Reading a nanobody interface on a phage head morphogenesis protein

The starting design is a nanobody (VHH) that rests its CDR3 loop and part of its framework against the target, an SPP1 gp7 family phage head morphogenesis protein from Ligilactobacillus ruminis, possibly just one domain of it.

Target sequence: MPTLPAHPNCRCALSAYWKDEKSNVEVARLKRKKNTEKRVTINKEKQRKLIAEFRKNGGKVWQDAEAEAYLKKKGANAIVLSEDLIALKNKPTISEVLEELYHVKQFRDGKIDLTNVSRYKAEIEAQNYLLSVKNLYNIPKEEILETKANLQYWKERLKNEKNRNY

Starting nanobody: QVQLQESGGGVVGPGGSLRLACAFSGRISSIKVRAWFRQTPGEERDFVAAIKTADGSTSYGDFVEGRFTITRDNAKNTVNLQMNFLKPEDTADYYCAANLFGSWFNSLDYWGQGTQVTVSS

Modelled complex:
Amino acid sequence: MPTLPAHPNCRCALSAYWKDEKSNVEVARLKRKKNTEKRVTINKEKQRKLIAEFRKNGGKVWQDAEAEAYLKKKGANAIVLSEDLIALKNKPTISEVLEELYHVKQFRDGKIDLTNVSRYKAEIEAQNYLLSVKNLYNIPKEEILETKANLQYWKERLKNEKNRNY
Amino acid sequence: QVQLQESGGGVVGPGGSLRLACAFSGRISSIKVRAWFRQTPGEERDFVAAIKTADGSTSYGDFVEGRFTITRDNAKNTVNLQMNFLKPEDTADYYCAANLFGSWFNSLDYWGQGTQVTVSS
Repeated sequence: MPTLPAHPNCRCALSAYWKDEKSNVEVARLKRKKNTEKRVTINKEKQRKLIAEFRKNGGKVWQDAEAEAYLKKKGANAIVLSEDLIALKNKPTISEVLEELYHVKQFRDGKIDLTNVSRYKAEIEAQNYLLSVKNLYNIPKEEILETKANLQYWKERLKNEKNRNY
Repeated sequence: QVQLQESGGGVVGPGGSLRLACAFSGRISSIKVRAWFRQTPGEERDFVAAIKTADGSTSYGDFVEGRFTITRDNAKNTVNLQMNFLKPEDTADYYCAANLFGSWFNSLDYWGQGTQVTVSS
């Protein structure tokens, strides 16, 4: 078994930190790690309101100490685990919650498969969604800047993937 | 705890065929998706094929172009990948993988050690 998804560049659908290569991807990961350490987190009441529709539709949130250990192992701040299960840190940012819920919608809509192209397109769509709702949810400026950086990253990944020979 | 073991890799000429197998053991009753991926050095891992436990539905990466078929044998707890009309571009390490949560798109939780397929002229 590769002791990992063979290298740290496997990405979950959400604001995950990943290592691809030491130089370029690690710089991007360190930049995002800094933002999460200065994070504006949302309280439990706001979290409850944001996820209420998800739970009404059978969704579950995994958010205990085991979930935090799982997220740390994956190098991620949040993960969509299935169409009805998300993992969050105990104190997530608003972008983390909104992005996971958007990925749940994408999964439930059948838009996502295991191909790299499908994944990169889904990530681009999620970042555009976050930008489109930034004023509605009063998303902090530092999160908006990160979302714009992530959007450019996924656009570049998609461009490179379309140019690969299989 | 789930263990995966690939077999069937090897060297074959262009246009040839190989059949890969992945044996699953341990607490396998929770597995929702079984899949094959491949990787060449310096490249991202590519999706090859997947099969869902619940209904046996399958999905394939676009580059497969009908040349590969994933099947399962529930009695032996294996999944197989029949690979036909192999091209030099199919040269890679092939990994089986499993997912407990039913997500098509998230990181798979369990991976095998890989088996090398080499298509040489």

Numbering runs sequentially along each chain, not by an antibody scheme. In the framework, Phe37 and Phe47 cover target Leu114, while Glu43, Glu44 and Asp46 pair with target arginines. In CDR3, Phe101 lies against target Leu81 and Leu85, Trp104 meets target Phe107 and Leu114, and Asp109 forms a salt bridge with target Lys74. Nothing here is measured in a lab: every structure and effect comes from computational prediction.

Each round modifies the reference, meaning the best design so far. Substitutions always refer to the nanobody.

Round 1. What happens on changing phenylalanine 101 to tryptophan and serine 103 to glutamate? Prediction: The pair is expected to hurt. Phe101 sits on target Leu81 and Leu85, while Ser103 only grazes target Leu81, Ser82 and Phe107. The variant cannot be placed reliably, so its contacts offer no explanation.

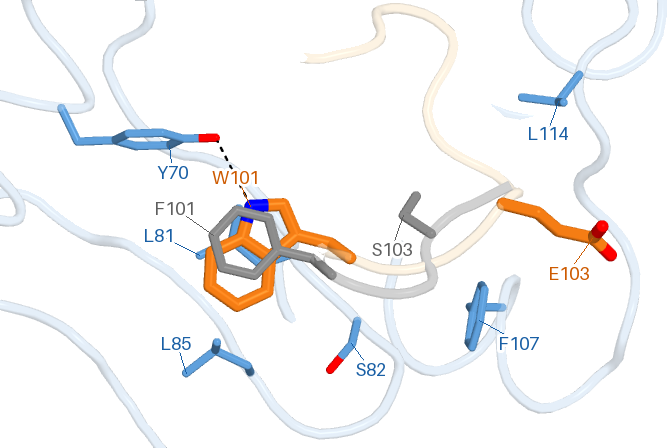
Phenylalanine 101 to tryptophan and serine 103 to glutamate near target Leu81 and Phe107, with old side chains gray, new ones orange and target residues blue. These views use one predicted model apiece and draw its polar contacts as dashes; the description keeps to bonds found in a majority of the models.

Round 2. What about phenylalanine 101 to glycine with asparagine 106 to phenylalanine? Prediction: This variant is predicted to bind more weakly, and its pose is uncertain. Removing the ring that covers the target leucines may contribute, as may losing the amide with which Asn106 hydrogen-bonds to the backbone of target Val80.

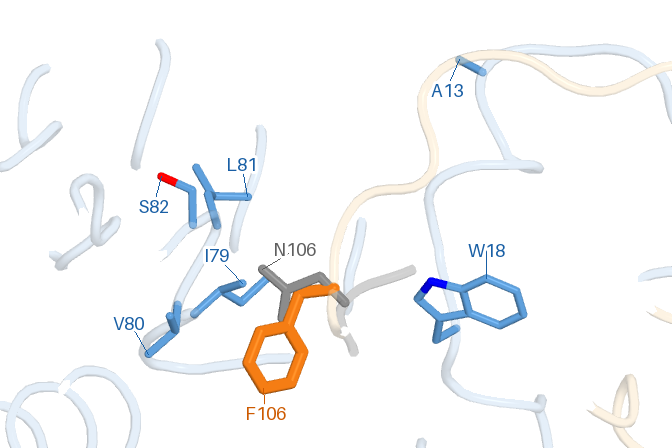
Asparagine 106 to phenylalanine near target Ile79 and Val80.

Round 3. How does phenylalanine 101 to serine fare alongside phenylalanine 105 to lysine? Prediction: The combination is predicted to be very damaging. No dependable pose emerges, but polar side chains plausibly replace these rings poorly, one on the target leucines and the other on target His103.

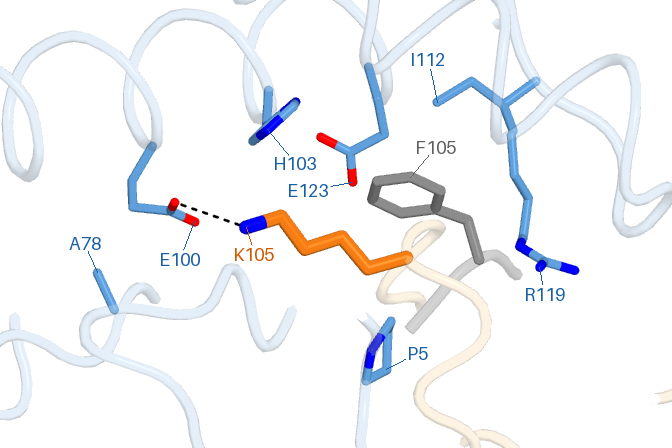
Phenylalanine 105 to lysine near target His103 and Arg119.

Round 4. What follows from glycine 102 to arginine and phenylalanine 105 to leucine? Prediction: They are predicted to diminish binding. Gly102 skims target Phe107, and Phe105 leans on target His103. Arginine may be hard to accommodate, though there is no reliable new pose to check.

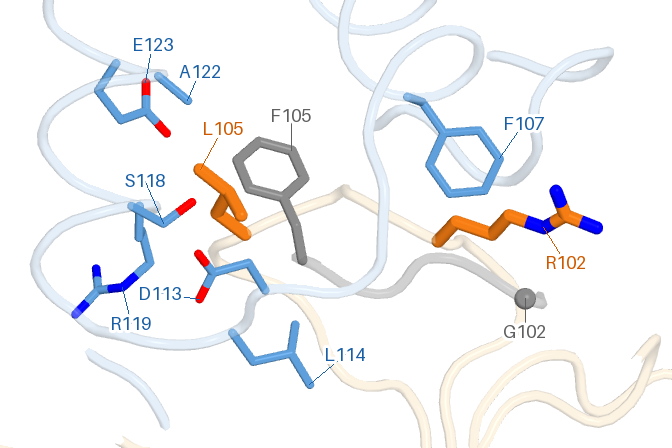
Glycine 102 to arginine and phenylalanine 105 to leucine near target Phe107 and Arg119.

Round 5. What if phenylalanine 101 to tryptophan comes with leucine 108 to phenylalanine? Prediction: The pair is predicted to boost binding, and both enter the reference. In a shifted pose, Trp101 keeps the leucine contacts, reaches target Trp62 and Tyr70, and hydrogen-bonds to the latter. Where Leu108 brushes target Lys74, Phe108 bonds to it through the backbone and also covers target Leu114. These gains seem to outweigh the lost contacts of nanobody Phe37 and Asn106. Since round 1 also includes Trp101, its partner substitution evidently matters.

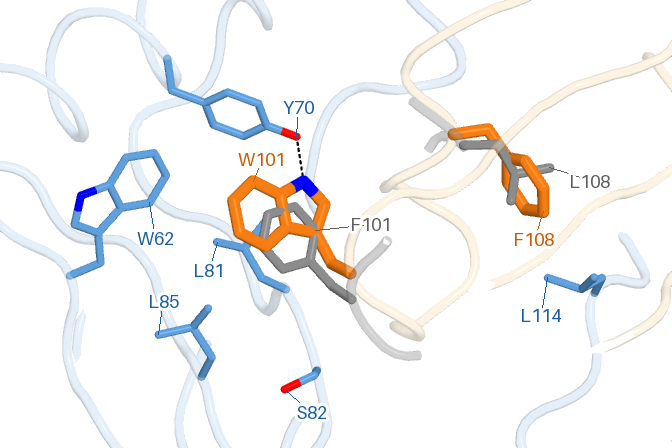
Phenylalanine 101 to tryptophan and leucine 108 to phenylalanine near target Trp62, Tyr70 and Leu114.

Round 6. How do alanine 50 to glycine and phenylalanine 108 to methionine compare? Prediction: The design is predicted to bind worse. Met108 retains the contacts of Phe108, so the cause is unclear. The pose moves, position 50 loses its light touch on target Leu114, and Asp109 stops resting against target Tyr70.

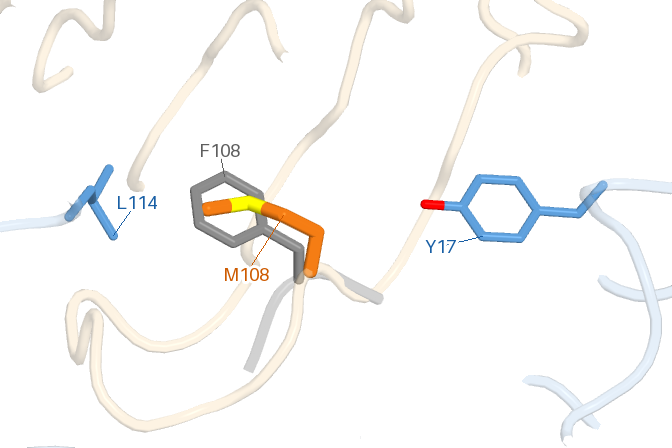
Phenylalanine 108 to methionine near target Tyr17 and Leu114, with the old binder laid onto the new pose.

Round 7. What comes of phenylalanine 105 to glutamate and asparagine 106 to threonine? Prediction: They are expected to hurt badly. In the reference, Phe105 lies along target Arg119, yet Glu105 forms no salt bridge there and merely grazes target Leu114. Position 106 stays loosely engaged, while Trp101 and Phe108 lose their hydrogen bonds as the nanobody shifts. Nonpolar surface may matter more at 105 than complementary charge.

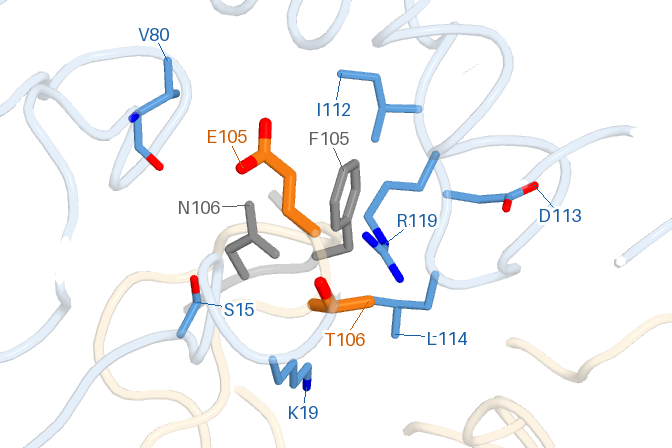
Phenylalanine 105 to glutamate and asparagine 106 to threonine near target Ser15, Leu114 and Arg119.

Round 8. And phenylalanine 105 to glutamine with asparagine 106 to isoleucine? Prediction: This is predicted to be damaging. Position 105 moves from target Arg119 to target Phe107, which nanobody Trp104 leaves, and Ile106 scarcely reaches target Val80. Trp101 also loses its hydrogen bond, suggesting a less well seated loop.

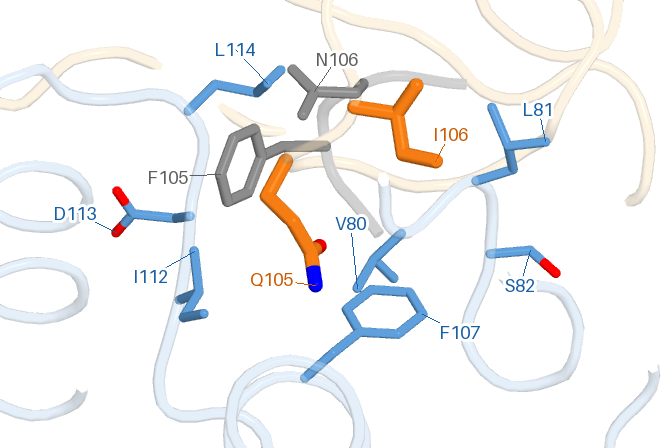
Phenylalanine 105 to glutamine and asparagine 106 to isoleucine near target Val80 and Phe107.

Round 9. What do serine 103 to glycine and asparagine 106 to aspartate do? Prediction: They are predicted to be advantageous and are carried forward. Two marginal contacts become backbone hydrogen bonds, Gly103 to the main chain of target Leu81 and Asp106 to target Lys74, though Phe108 gives up its bond to that lysine. Lacking a side chain, glycine may let the backbones approach more closely.

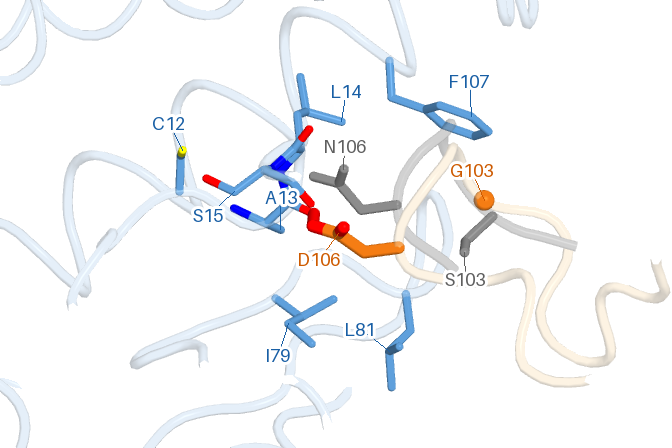
Serine 103 to glycine and asparagine 106 to aspartate near target Ser15 and Leu81.

Round 10. What is the effect of lysine 52 to methionine plus glycine 102 to phenylalanine? Prediction: The variant is predicted to bind much more weakly. Neither residue at 52 holds a steady contact. Phe102 gains a backbone bond with target Leu81 and lies on target Ser82, but Trp101 leaves target Trp62, and nanobody Asp106 and Ser107 lose hydrogen bonds. The added bulk probably displaces its neighbors.

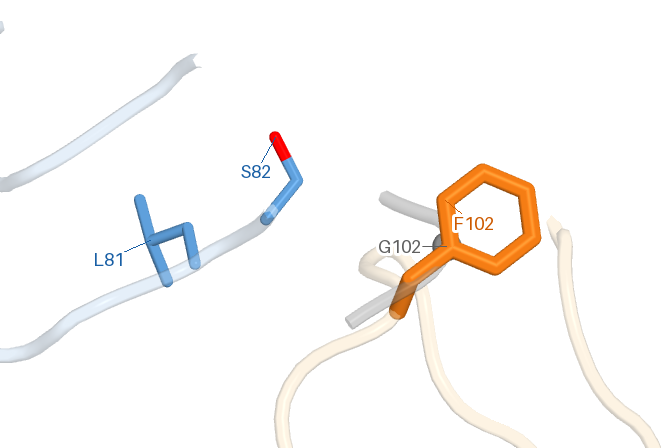
Glycine 102 to phenylalanine beside target Leu81 and Ser82.

Round 11. How about serine 107 to arginine and aspartate 109 to serine? Prediction: They are predicted to diminish binding sharply, leaving no trustworthy pose. Ser107 bonds to the backbone of target Leu81, and Asp109 engages target Tyr70 and Lys74, so two polar anchors are probably disturbed at once.

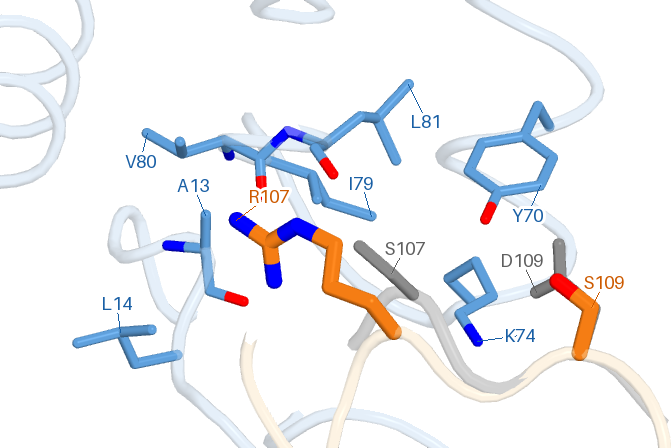
Serine 107 to arginine and aspartate 109 to serine near target Tyr70, Lys74 and Leu81, with the variant laid onto the earlier pose.

Round 12. Where do lysine 52 to histidine and glycine 103 to serine lead? Prediction: The result is predicted to bind far worse. The pose shifts, position 103 trades its backbone bond for a faint touch on target Leu114, and Trp101 leaves target Trp62. Position 52 still has no steady contact, making serine the likelier, though unproven, cause.

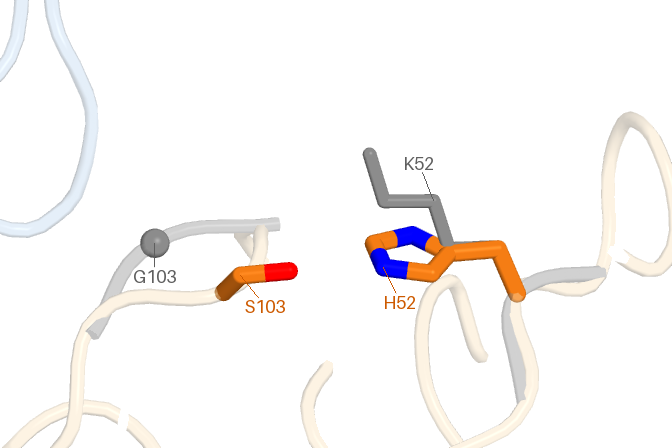
Lysine 52 to histidine and glycine 103 to serine, with the old binder laid onto the new pose and no target residue close enough to draw.

Round 13. What happens with tryptophan 101 to tyrosine and serine 107 to glycine? Prediction: They are predicted to be tolerated, with little change, so the reference stays. Tyr101 keeps target Leu81 and Leu85 but not target Trp62 or Tyr70, and positions 103 and 107 lose their bonds to target Leu81. Phe105 gains a contact with target Asp113, but the contacts do not readily explain the even outcome.

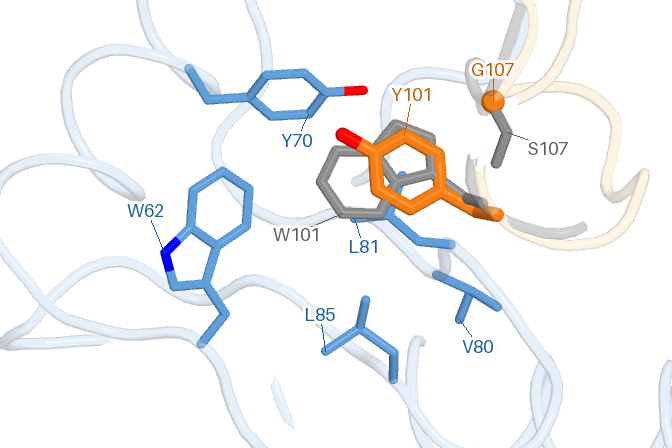
Tryptophan 101 to tyrosine and serine 107 to glycine near target Trp62, Leu81 and Leu85.

Round 14. And tryptophan 101 to methionine with aspartate 109 to valine? Prediction: These are expected to hurt greatly. Met101 keeps only the target leucines, and Val109 touches target Tyr70 without the former hydrogen bond or salt bridge. Nanobody Gly103 and Asp106 lose backbone bonds too. Similar contact losses at 101 are tolerated in round 13, which casts suspicion on the missing carboxylate.

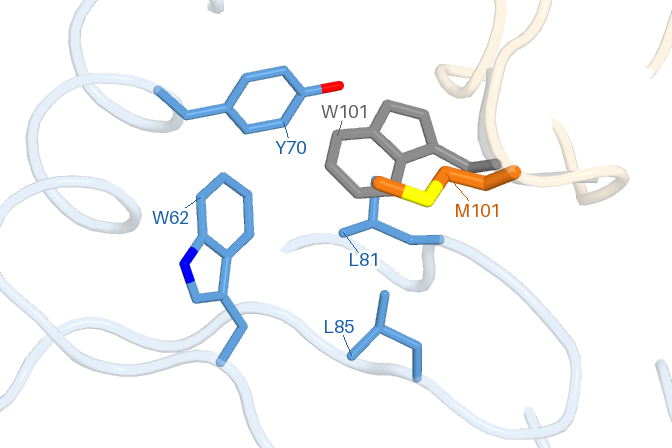
Tryptophan 101 to methionine among target Trp62, Tyr70, Leu81 and Leu85.

Round 15. What results from alanine 50 to glutamate and aspartate 106 to alanine? Prediction: The pair is predicted to be highly damaging, and its placement is unresolved. Ala50 borders target Leu114, a greasy neighbor for a new charge, while replacing Asp106 may unsettle the backbone that bonds to target Lys74.

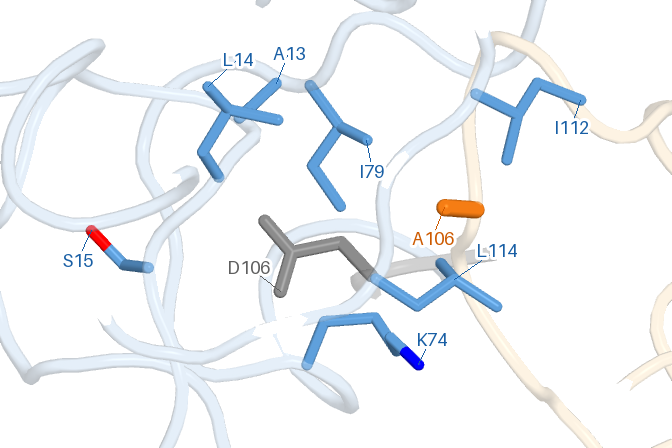
Aspartate 106 to alanine near target Ser15 and Lys74, with the variant laid onto the earlier pose.

Round 16. How do glycine 103 to isoleucine and phenylalanine 108 to tyrosine fare? Prediction: They are predicted to diminish binding greatly. Ile103 meets target Phe107 but loses the backbone bond, and Tyr108 swaps target Leu114 for a backbone bond to target Lys74. Nanobody Asp106 and Ser107 also lose hydrogen bonds, perhaps because branched isoleucine distorts the loop.

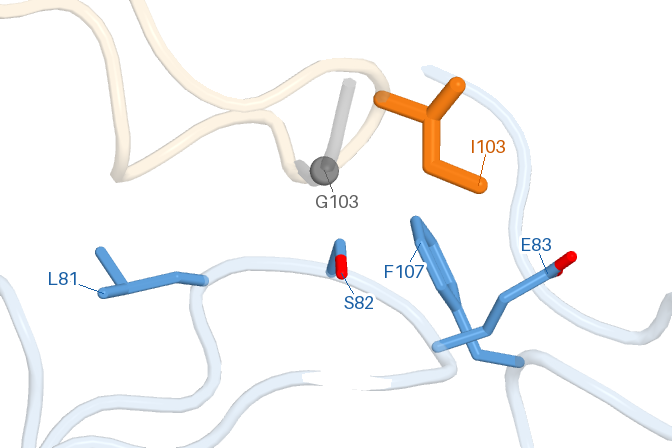
Glycine 103 to isoleucine near target Leu81 and Phe107.

Round 17. What about tryptophan 104 to leucine with phenylalanine 105 to tryptophan? Prediction: This design is predicted to bind more tightly and becomes the reference. Leu104 keeps target Phe107 and Ile112, exchanging target Ala122 for Leu114. Trp105 extends beyond target Arg119 to Ile112, Leu114 and Ala122, and hydrogen-bonds to the backbone of target Asp113. The smaller residue may make room for its larger neighbor.

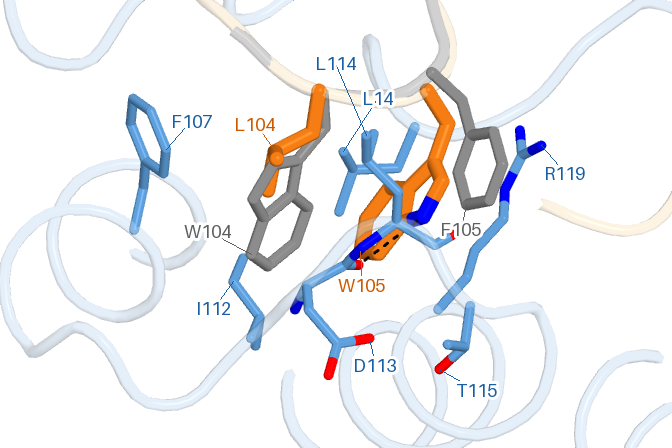
Tryptophan 104 to leucine and phenylalanine 105 to tryptophan near target Phe107, Ile112 and Arg119.

Round 18. What follows from glycine 103 to glutamine and serine 107 to aspartate? Prediction: The variant is predicted to bind much worse. Gln103 keeps the backbone bond, and Asp107 trades its bond to target Leu81 for a salt bridge with target Lys74. Despite further gains nearby, nanobody Trp105 and Asp106 lose hydrogen bonds and Trp101 no longer lies against target Tyr70. The contacts alone do not explain so large a drop.

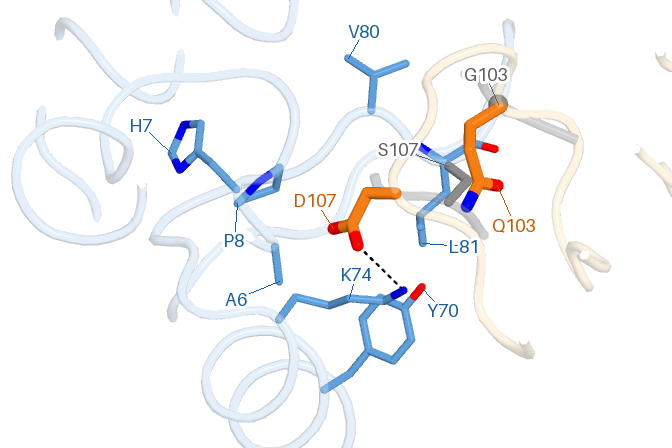
Glycine 103 to glutamine and serine 107 to aspartate near target Pro8, Lys74 and Leu81, with the old binder laid onto the new pose.

The best design overall comes from round 17 and also carries the substitutions of rounds 5 and 9. It is predicted to bind far better than the start, with a confidently modelled interface.

Final nanobody: QVQLQESGGGVVGPGGSLRLACAFSGRISSIKVRAWFRQTPGEERDFVAAIKTADGSTSYGDFVEGRFTITRDNAKNTVNLQMNFLKPEDTADYYCAANLWGGLWDSFDYWGQGTQVTVSS

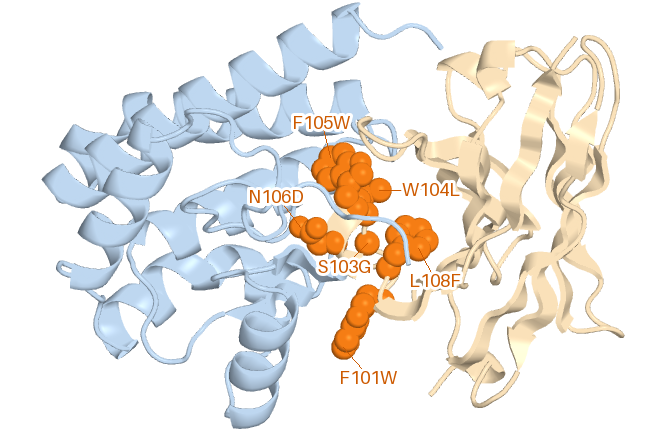
The final complex, with the target pale blue, the nanobody pale orange and side chains that differ from the start as orange spheres.

What does this target want? The predictions favor a CDR3 that covers two largely hydrophobic patches. An aromatic residue at 101 suits target Leu81 and Leu85, while nanobody Leu104, Trp105 and Phe108 suit the surface around target Ile112 and Leu114. Acidic residues complete the fit: in the final model, Asp106 pairs with target Arg119, Asp109 with target Lys74, and the unchanged framework acids with target Arg157 and Arg164.

The predictions also favor glycine at nanobody positions 102 and 103, and a small, neutral residue at 107. They disfavor designs that add bulk there, put lysine, glutamate or glutamine at 105, or remove the CDR3 aspartates. Because every substitution comes with a partner, each single-position preference remains an inference.